# Mutating a minibinder against a Legionellales phosphatase

The target is a phosphatase from unclassified Legionellales, or possibly one domain of it.

Target sequence: MRWYFALLGFFATALCADTIDNYVNISNHITTMEMKADRDSQTWARSARNVLAITNESIAETLLETNRIAANAGHPLFCMPQKLTLDASTIRNLLDKALKANPELQSSKDRPTISEIATLAVIEAFPCQKTARYNALKGFDNTSTMQHKEG

Starting binder sequence: SEPELRRRALLYNAYAIQETLLRLGHLDPVLEVIERFMARHPDDSPEGRDFARRFGAFLRHLRAGDREAALAAIRRVPGEPFRRFARALERYLA

Predicted starting complex, target first:
Amino acid sequence: MRWYFALLGFFATALCADTIDNYVNISNHITTMEMKADRDSQTWARSARNVLAITNESIAETLLETNRIAANAGHPLFCMPQKLTLDASTIRNLLDKALKANPELQSSKDRPTISEIATLAVIEAFPCQKTARYNALKGFDNTSTMQHKEG
Amino acid sequence: SEPELRRRALLYNAYAIQETLLRLGHLDPVLEVIERFMARHPDDSPEGRDFARRFGAFLRHLRAGDREAALAAIRRVPGEPFRRFARALERYLA
Repeated sequence: MRWYFALLGFFATALCADTIDNYVNISNHITTMEMKADRDSQTWARSARNVLAITNESIAETLLETNRIAANAGHPLFCMPQKLTLDASTIRNLLDKALKANPELQSSKDRPTISEIATLAVIEAFPCQKTARYNALKGFDNTSTMQHKEG
Repeated sequence: SEPELRRRALLYNAYAIQETLLRLGHLDPVLEVIERFMARHPDDSPEGRDFARRFGAFLRHLRAGDREAALAAIRRVPGEPFRRFARALERYLA
């Protein structure tokens, strides 16, 4: 119970619209804390990893539910291949890929959220038709596209 | 607790995702998700239930083309984080 309250307080803003820059900073800090020998650093790192995993799992679940509804209405938002499922690890991999391909996202004046980037990345990664790739992520250099750093 | 953390993560990410999809033009699936998802997975707070109703009303008025009624539905939302989400919807209309 005590460590749950500490975690909840630590990640309250992250769960309410965590930005890409915060996500990257937290991920880097996890790596740093895992290299330390003391128990408190190791406990913090494990707890922070769990909160990020829960966050990515919630993003995947929400996108699947929204897409199911859209697909039932005849207009799917994205189309998963039959042998792939959208889960927390897929969301993490898509976020990592998007950040590697678009490093400017971390310093964008728009301060995009991980939910927003993950949504765009899933739609781009799993198109429902054979069309040329559309890179919606490149639009975040423009303040008119994303006016608020918190979402 | 971890179940409480999971419920909160689902709720907050759902709103951020739906606002993104709304900005991409997907009003009808967003509206259905807001009404279905909130009904099946009731929020654990009166403020959360109130905001879900307001978001649904906002989207219904948007679909009807009534911008003033949409804006009115999300005014005076009490309490974070719902006030922040309401402000994002207001800016979407601007």

All structures and binding changes here come from a computational model, and none is measured.

## The helix 1 and helix 2 faces

I'm tempted to drop the binder variant L10H, N13L and E32Y. Would I miss a better binder?

Result: No, predicted binding declines sharply, so the starting design stays. Originally, N13 on binder helix 1 hydrogen bonds to the target's S58, S115 and T55 backbone. Binder L10 rests against target S58, and E32, on binder helix 2, meets target I69. The variant cannot be placed reliably, so its contacts are unknown. A leucine side chain cannot make asparagine's hydrogen bonds, which is one possible cause.

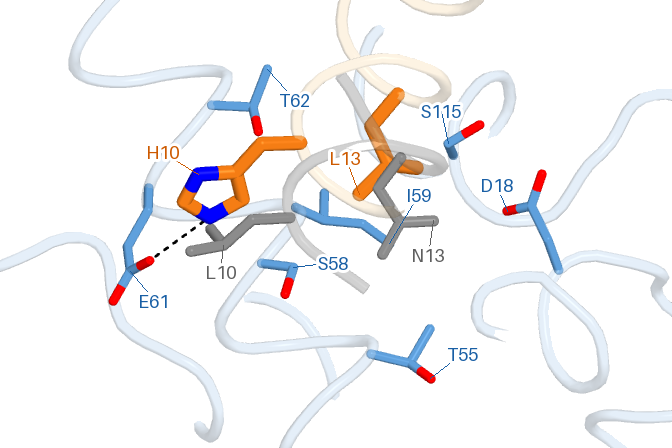
N13L and L10H near target T55, S58 and S115, with old side chains in gray, new ones in orange and target residues in blue. These views use one predicted model apiece and draw its polar contacts as dashes; the description keeps to bonds found in a majority of the models.

What is the expected binding outcome of L10R, N13L and A88M?

Result: Probably much diminished binding, and the variant is set aside. The binder shifts, its R10 forms a salt bridge with target E61, and M88 on its helix 5 grazes target E116. Binder L13 touches target S58 and I59 without the former hydrogen bonds. Their loss may outweigh the new charge pair, though no mutation is tested alone.

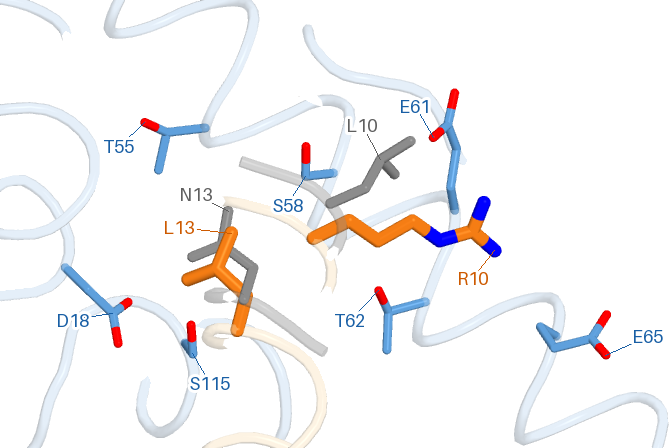
N13L and L10R with target T55, S58, E61 and S115.

In which direction does V33I shift affinity for the target?

Result: Downward; predicted affinity drops, so valine stays. On binder helix 2, both side chains lie against target T66 and I69. Isoleucine's extra carbon may fit awkwardly, but the unchanged contacts do not explain the loss.

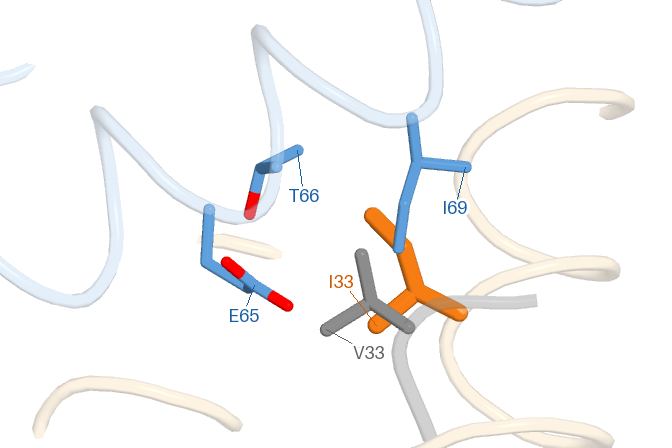
V33I beside target E65, T66 and I69.

## The start of helix 1 and the supporting fold

Does L5V gain or lose affinity compared with the best design so far?

Result: Neither; modelled affinity is about the same, and the mutation is not kept. Binder L5, early in helix 1, makes hydrophobic contact with target L15 and I54. The shorter valine holds neither steadily, which suggests these contacts contribute little.

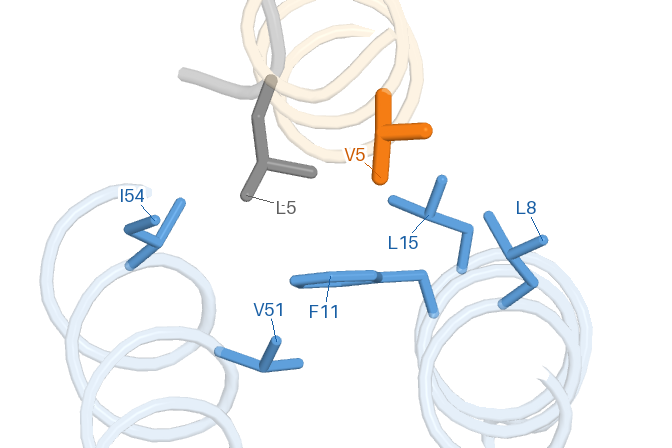
L5V with target F11, L15 and I54.

Would leaving E2M off the panel mean missing a better binder?

Result: No, it is predicted to bind about the same, so E2 stays. Binder E2 leans on target I54, whereas methionine finds no lasting partner. Binder L5 also trades target I54 for F11. This tip of the helix seems to tolerate rearrangement.

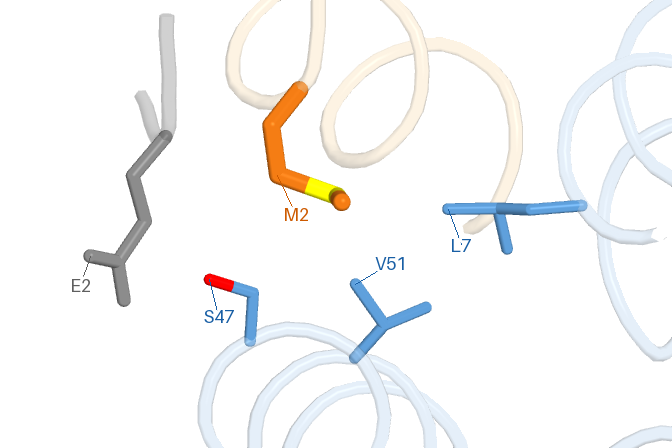
E2M near target L7, S47 and V51, with the old binder laid onto the new pose.

What should we expect from L59I, in binder helix 3?

Result: Probably diminished binding, so leucine is retained. Neither side chain has a steady hold on the target, yet the interface changes. Binder F37 gains contact with target T62, but binder I17 loses target I59, and binder Q18 and L21 both lose target T66. Isoleucine branches closer to the backbone and may disturb the fold that positions these residues.

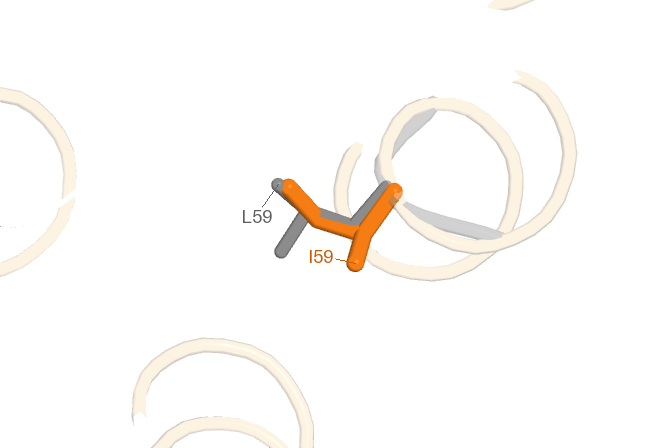
L59I with the old binder laid onto the new pose and no target residue close enough to draw.

## Along helix 1 and its neighbours

Which way do E2A, R6F and L24N together move affinity?

Result: Downward; affinity is expected to fall, and none is kept. The binder shifts, and its residue 2 leaves target I54. Binder F6 still touches I54 but cannot replace arginine's salt bridge to target E57. At the other end of helix 1, polar N24 only brushes target L120, where leucine sat snugly. Either the lost charge pair or the poorer hydrophobic contact could matter.

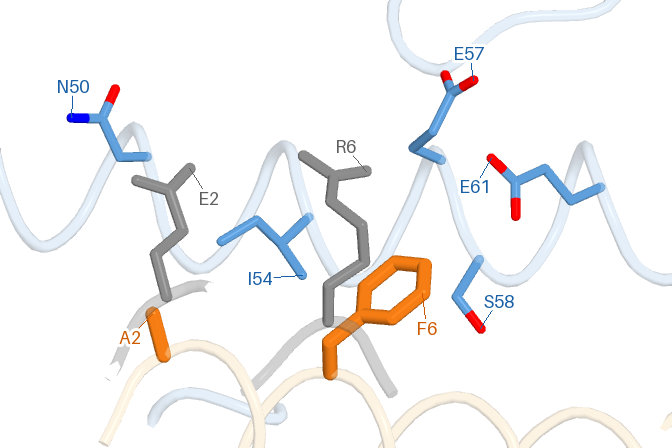
R6F and E2A near target I54, E57 and E61.

Does N13H gain or lose affinity against the best design so far?

Result: It gains predicted affinity, and N13H is carried forward. Binder H13 keeps the hydrogen bond to target S115 and the contact with I59. It gives up hydrogen bonds to target T55 and S58 but lies against both, and also reaches target D18. Histidine plausibly suits this partly polar site because its ring fills more space while still offering hydrogen bonds.

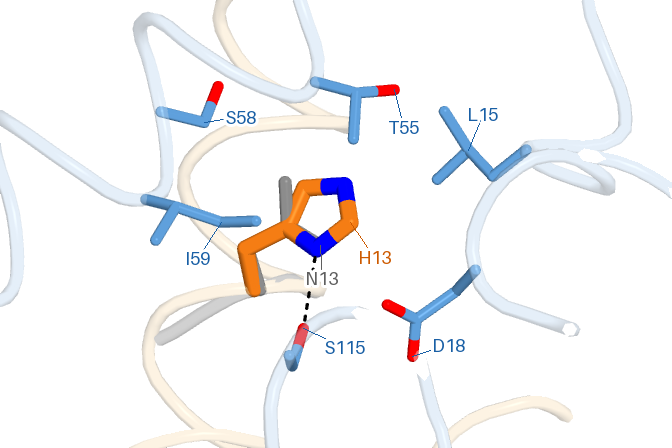
N13H among target D18, T55, S58, I59 and S115.

I'm tempted to skip I17Y. Would I be passing up a better binder?

Result: No, computed binding falls far below that of the N13H design, so I17 stays. In the middle of binder helix 1, isoleucine nestles against target I59, T62 and L63. With tyrosine, no trustworthy bound arrangement emerges. Its large ring and polar tip are probably a poor match for this mostly hydrophobic patch.

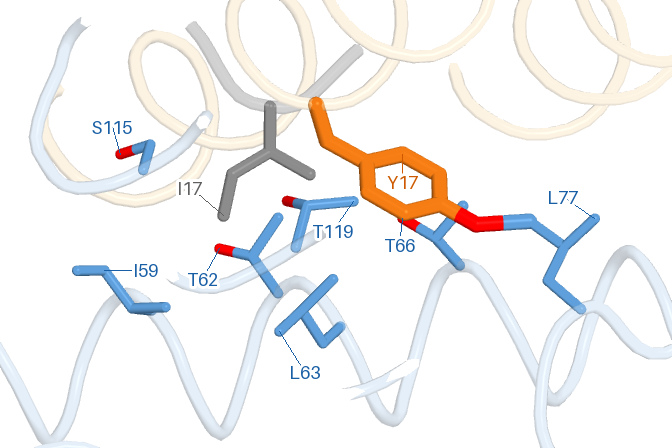
I17Y with target I59, T62, L63 and T119.

What is the expected outcome of combining L10A, H26F and Y92F?

Result: Probably far weaker binding, and the variant is dropped. Binder A10 only skims target S58 and T62, where leucine covered S58. In the binder's loop, F26 keeps target L77 and adds L137, while position 92 on helix 5 has no steady target contact either way. Lost bulk at position 10 is a plausible but unproven cause.

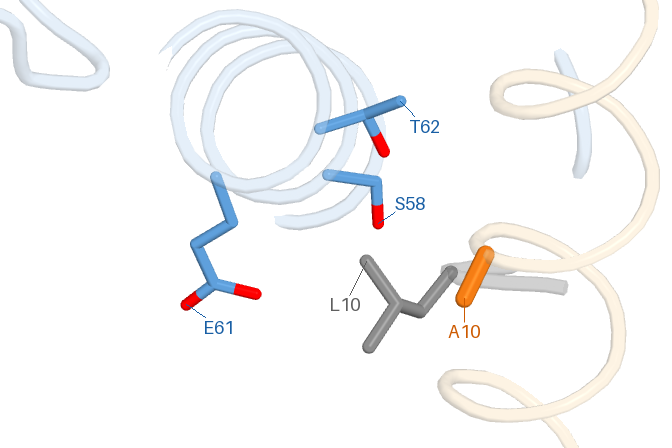
L10A beside target S58, E61 and T62.

In which direction do Q18P, R36P and R84H shift affinity?

Result: Steeply downward in the prediction, so none is retained. Binder P18 loses glutamine's hydrogen bond to target T66. Binder P36 still meets target I69, and H84, like arginine, hardly reaches target T113. The binder shifts, bringing its E19 near the similarly negative target E116. Proline disrupts helical backbone hydrogen bonds, so placing it in helices 1 and 2 may distort both.

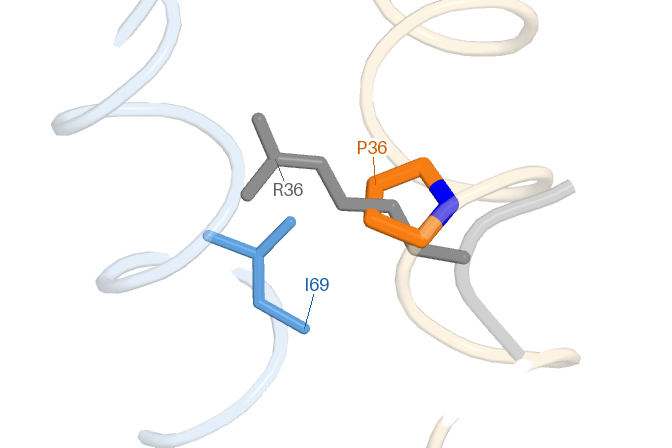
R36P beside target I69, with the old binder laid onto the new pose.

Does the variant with L10T, H26F and R84S gain or lose affinity?

Result: It loses modelled affinity and is set aside. Binder T10 makes only glancing contact with target S58, binder F26 keeps target L77, and binder S84 loses arginine's faint touch on target T113. A smaller residue at position 10 again accompanies a decline, but so does H26F, so the cause stays uncertain.

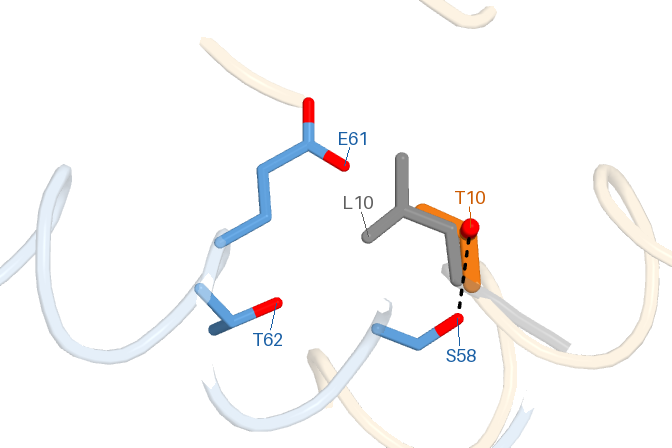
L10T beside target S58, E61 and T62.

Would dropping the combination of L5R, I17M and E32V cost me a better binder?

Result: No, drop it; predicted binding declines. Binder R5 leaves target I54, while binder V32 keeps target I69. Binder M17 retains isoleucine's partners and adds target S115. However, the binder moves, its Q18 loses the hydrogen bond to target T66, and its E19 approaches target E116. These changes may cancel any benefit from methionine's reach or a new salt bridge between binder R6 and target E61.

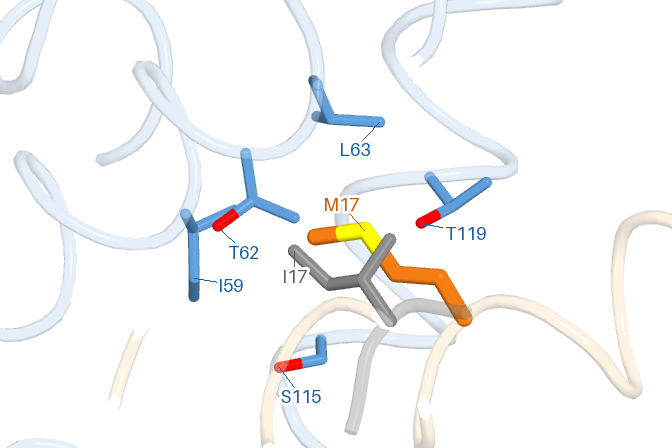
I17M among target I59, T62, L63 and S115.

## Helix 2, helix 5 and the loop after helix 1

What binding outcome is expected from A14G, V33F and R40K?

Result: Probably improved binding, and all three join N13H in the best design so far. Binder F33 keeps valine's contacts with target T66 and I69 and extends to T62 and E65. Binder G14, like alanine, only grazes target T62, and binder K40 loses arginine's salt bridge to target E65. Binder R36 leaves target I69 and sits near the positive target R68. A flat ring may cover this target helix in a way that isoleucine cannot, but the gain belongs to the three mutations together.

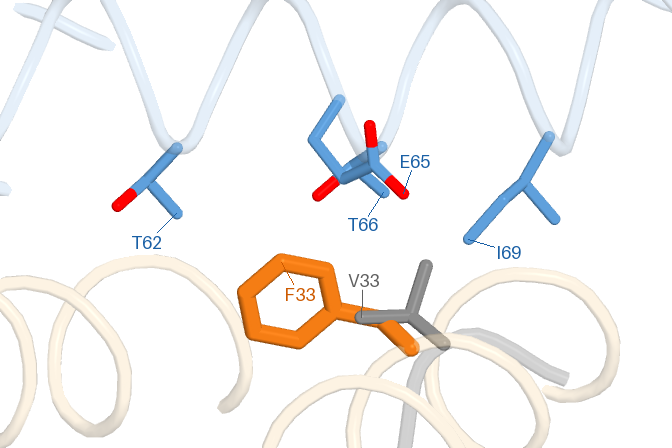
V33F with target T62, E65, T66 and I69.

Which way does R91E, on binder helix 5, shift affinity?

Result: Neither way; predicted affinity is about unchanged, and R91 stays. Arginine has no steady target partner, and glutamate only brushes target R111. Binder R23 loses its salt bridge to target E116 and nears R111, while binder R36 moves away from target R68. These electrostatic changes may offset one another.

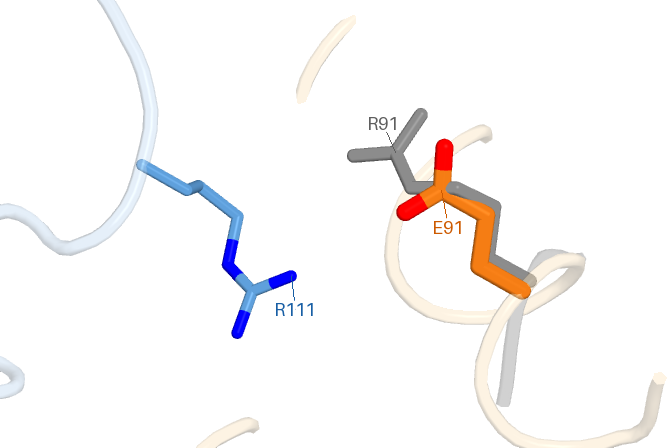
R91E near target R111.

Do F82R, F85L and A86S gain or lose affinity compared with the best design so far?

Result: Neither; computed affinity is conserved, and they are not adopted. Of these binder helix 5 residues, only F85 lightly touches the target, at L15, and none of the replacements makes steady contact. The binder shifts and its Y12 gains a hydrogen bond to target D18, with no evident net benefit.

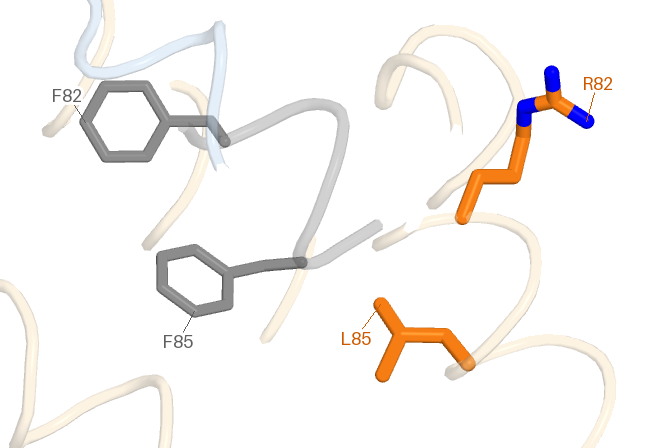
F85L and F82R with the old binder laid onto the new pose and no target residue close enough to draw.

I'm tempted to leave out H26K. Would I miss a better binder?

Result: No, it is expected to bind about the same, so H26 stays. Both residues reach target L77 from the binder's loop. Lysine's hydrocarbon stem can probably stand in for the histidine ring against this leucine.

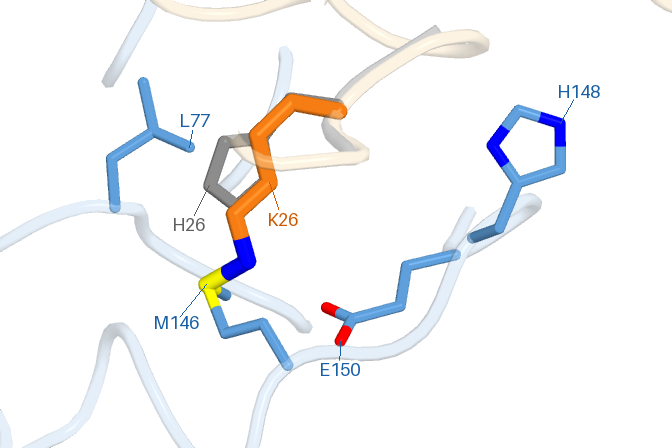
H26K with target L77, M146, H148 and E150.

What is the expected binding outcome of P29A?

Result: Probably unchanged binding, and proline is retained. Early in binder helix 2, either residue sits against target A70, suggesting that a small nonpolar side chain is enough.

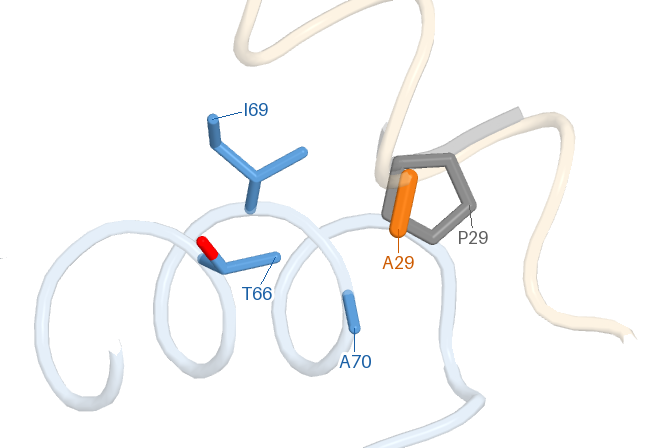
P29A near target T66, I69 and A70.

## The whole interface

The best design overall carries N13H, A14G, V33F and R40K. It is predicted to bind far better than the starting design, and its interface is modelled with confidence.

Final binder sequence: SEPELRRRALLYHGYAIQETLLRLGHLDPVLEFIERFMAKHPDDSPEGRDFARRFGAFLRHLRAGDREAALAAIRRVPGEPFRRFARALERYLA

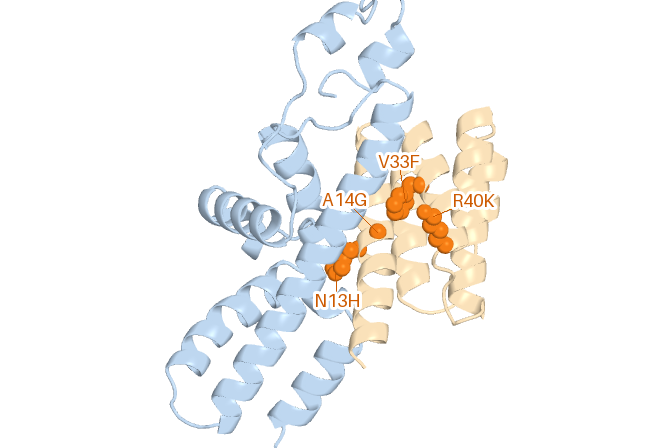
The final complex, with the target in pale blue, the binder in pale orange and side chains that differ from the start as orange spheres.

What does this target want from a binder?

The predictions favor a helix 1 that combines polar and hydrophobic contacts. Histidine at binder position 13 is the only mutation that helps when tried alone, and in the final model it hydrogen bonds to target D18 and S115. Binder I17 supplies a compact hydrophobic side chain for target I59, T62 and L63, and binder L21 and L24 continue that surface to target L77, T119 and L120. Leucine is the safest choice at binder position 10, since every replacement accompanies a loss, though always alongside other mutations. The favored design also keeps binder Q18's hydrogen bond to target T66, and salt bridges from binder R6 and R23 to target E57 and E116.

On helix 2, the predictions favor an aromatic F33 spread across target T62, E65, T66 and I69, at least in company with binder G14 and K40. Binder positions 2, 5, 26, 29 and 91 each tolerate a single mutation without improving.

The predictions argue against tyrosine at binder position 17 and isoleucine at 33 or 59, the latter despite having no steady target contact. Less certainly, because the mutations come in groups, they also argue against a purely hydrophobic residue at 13 and against prolines in the middle of the contacting helices.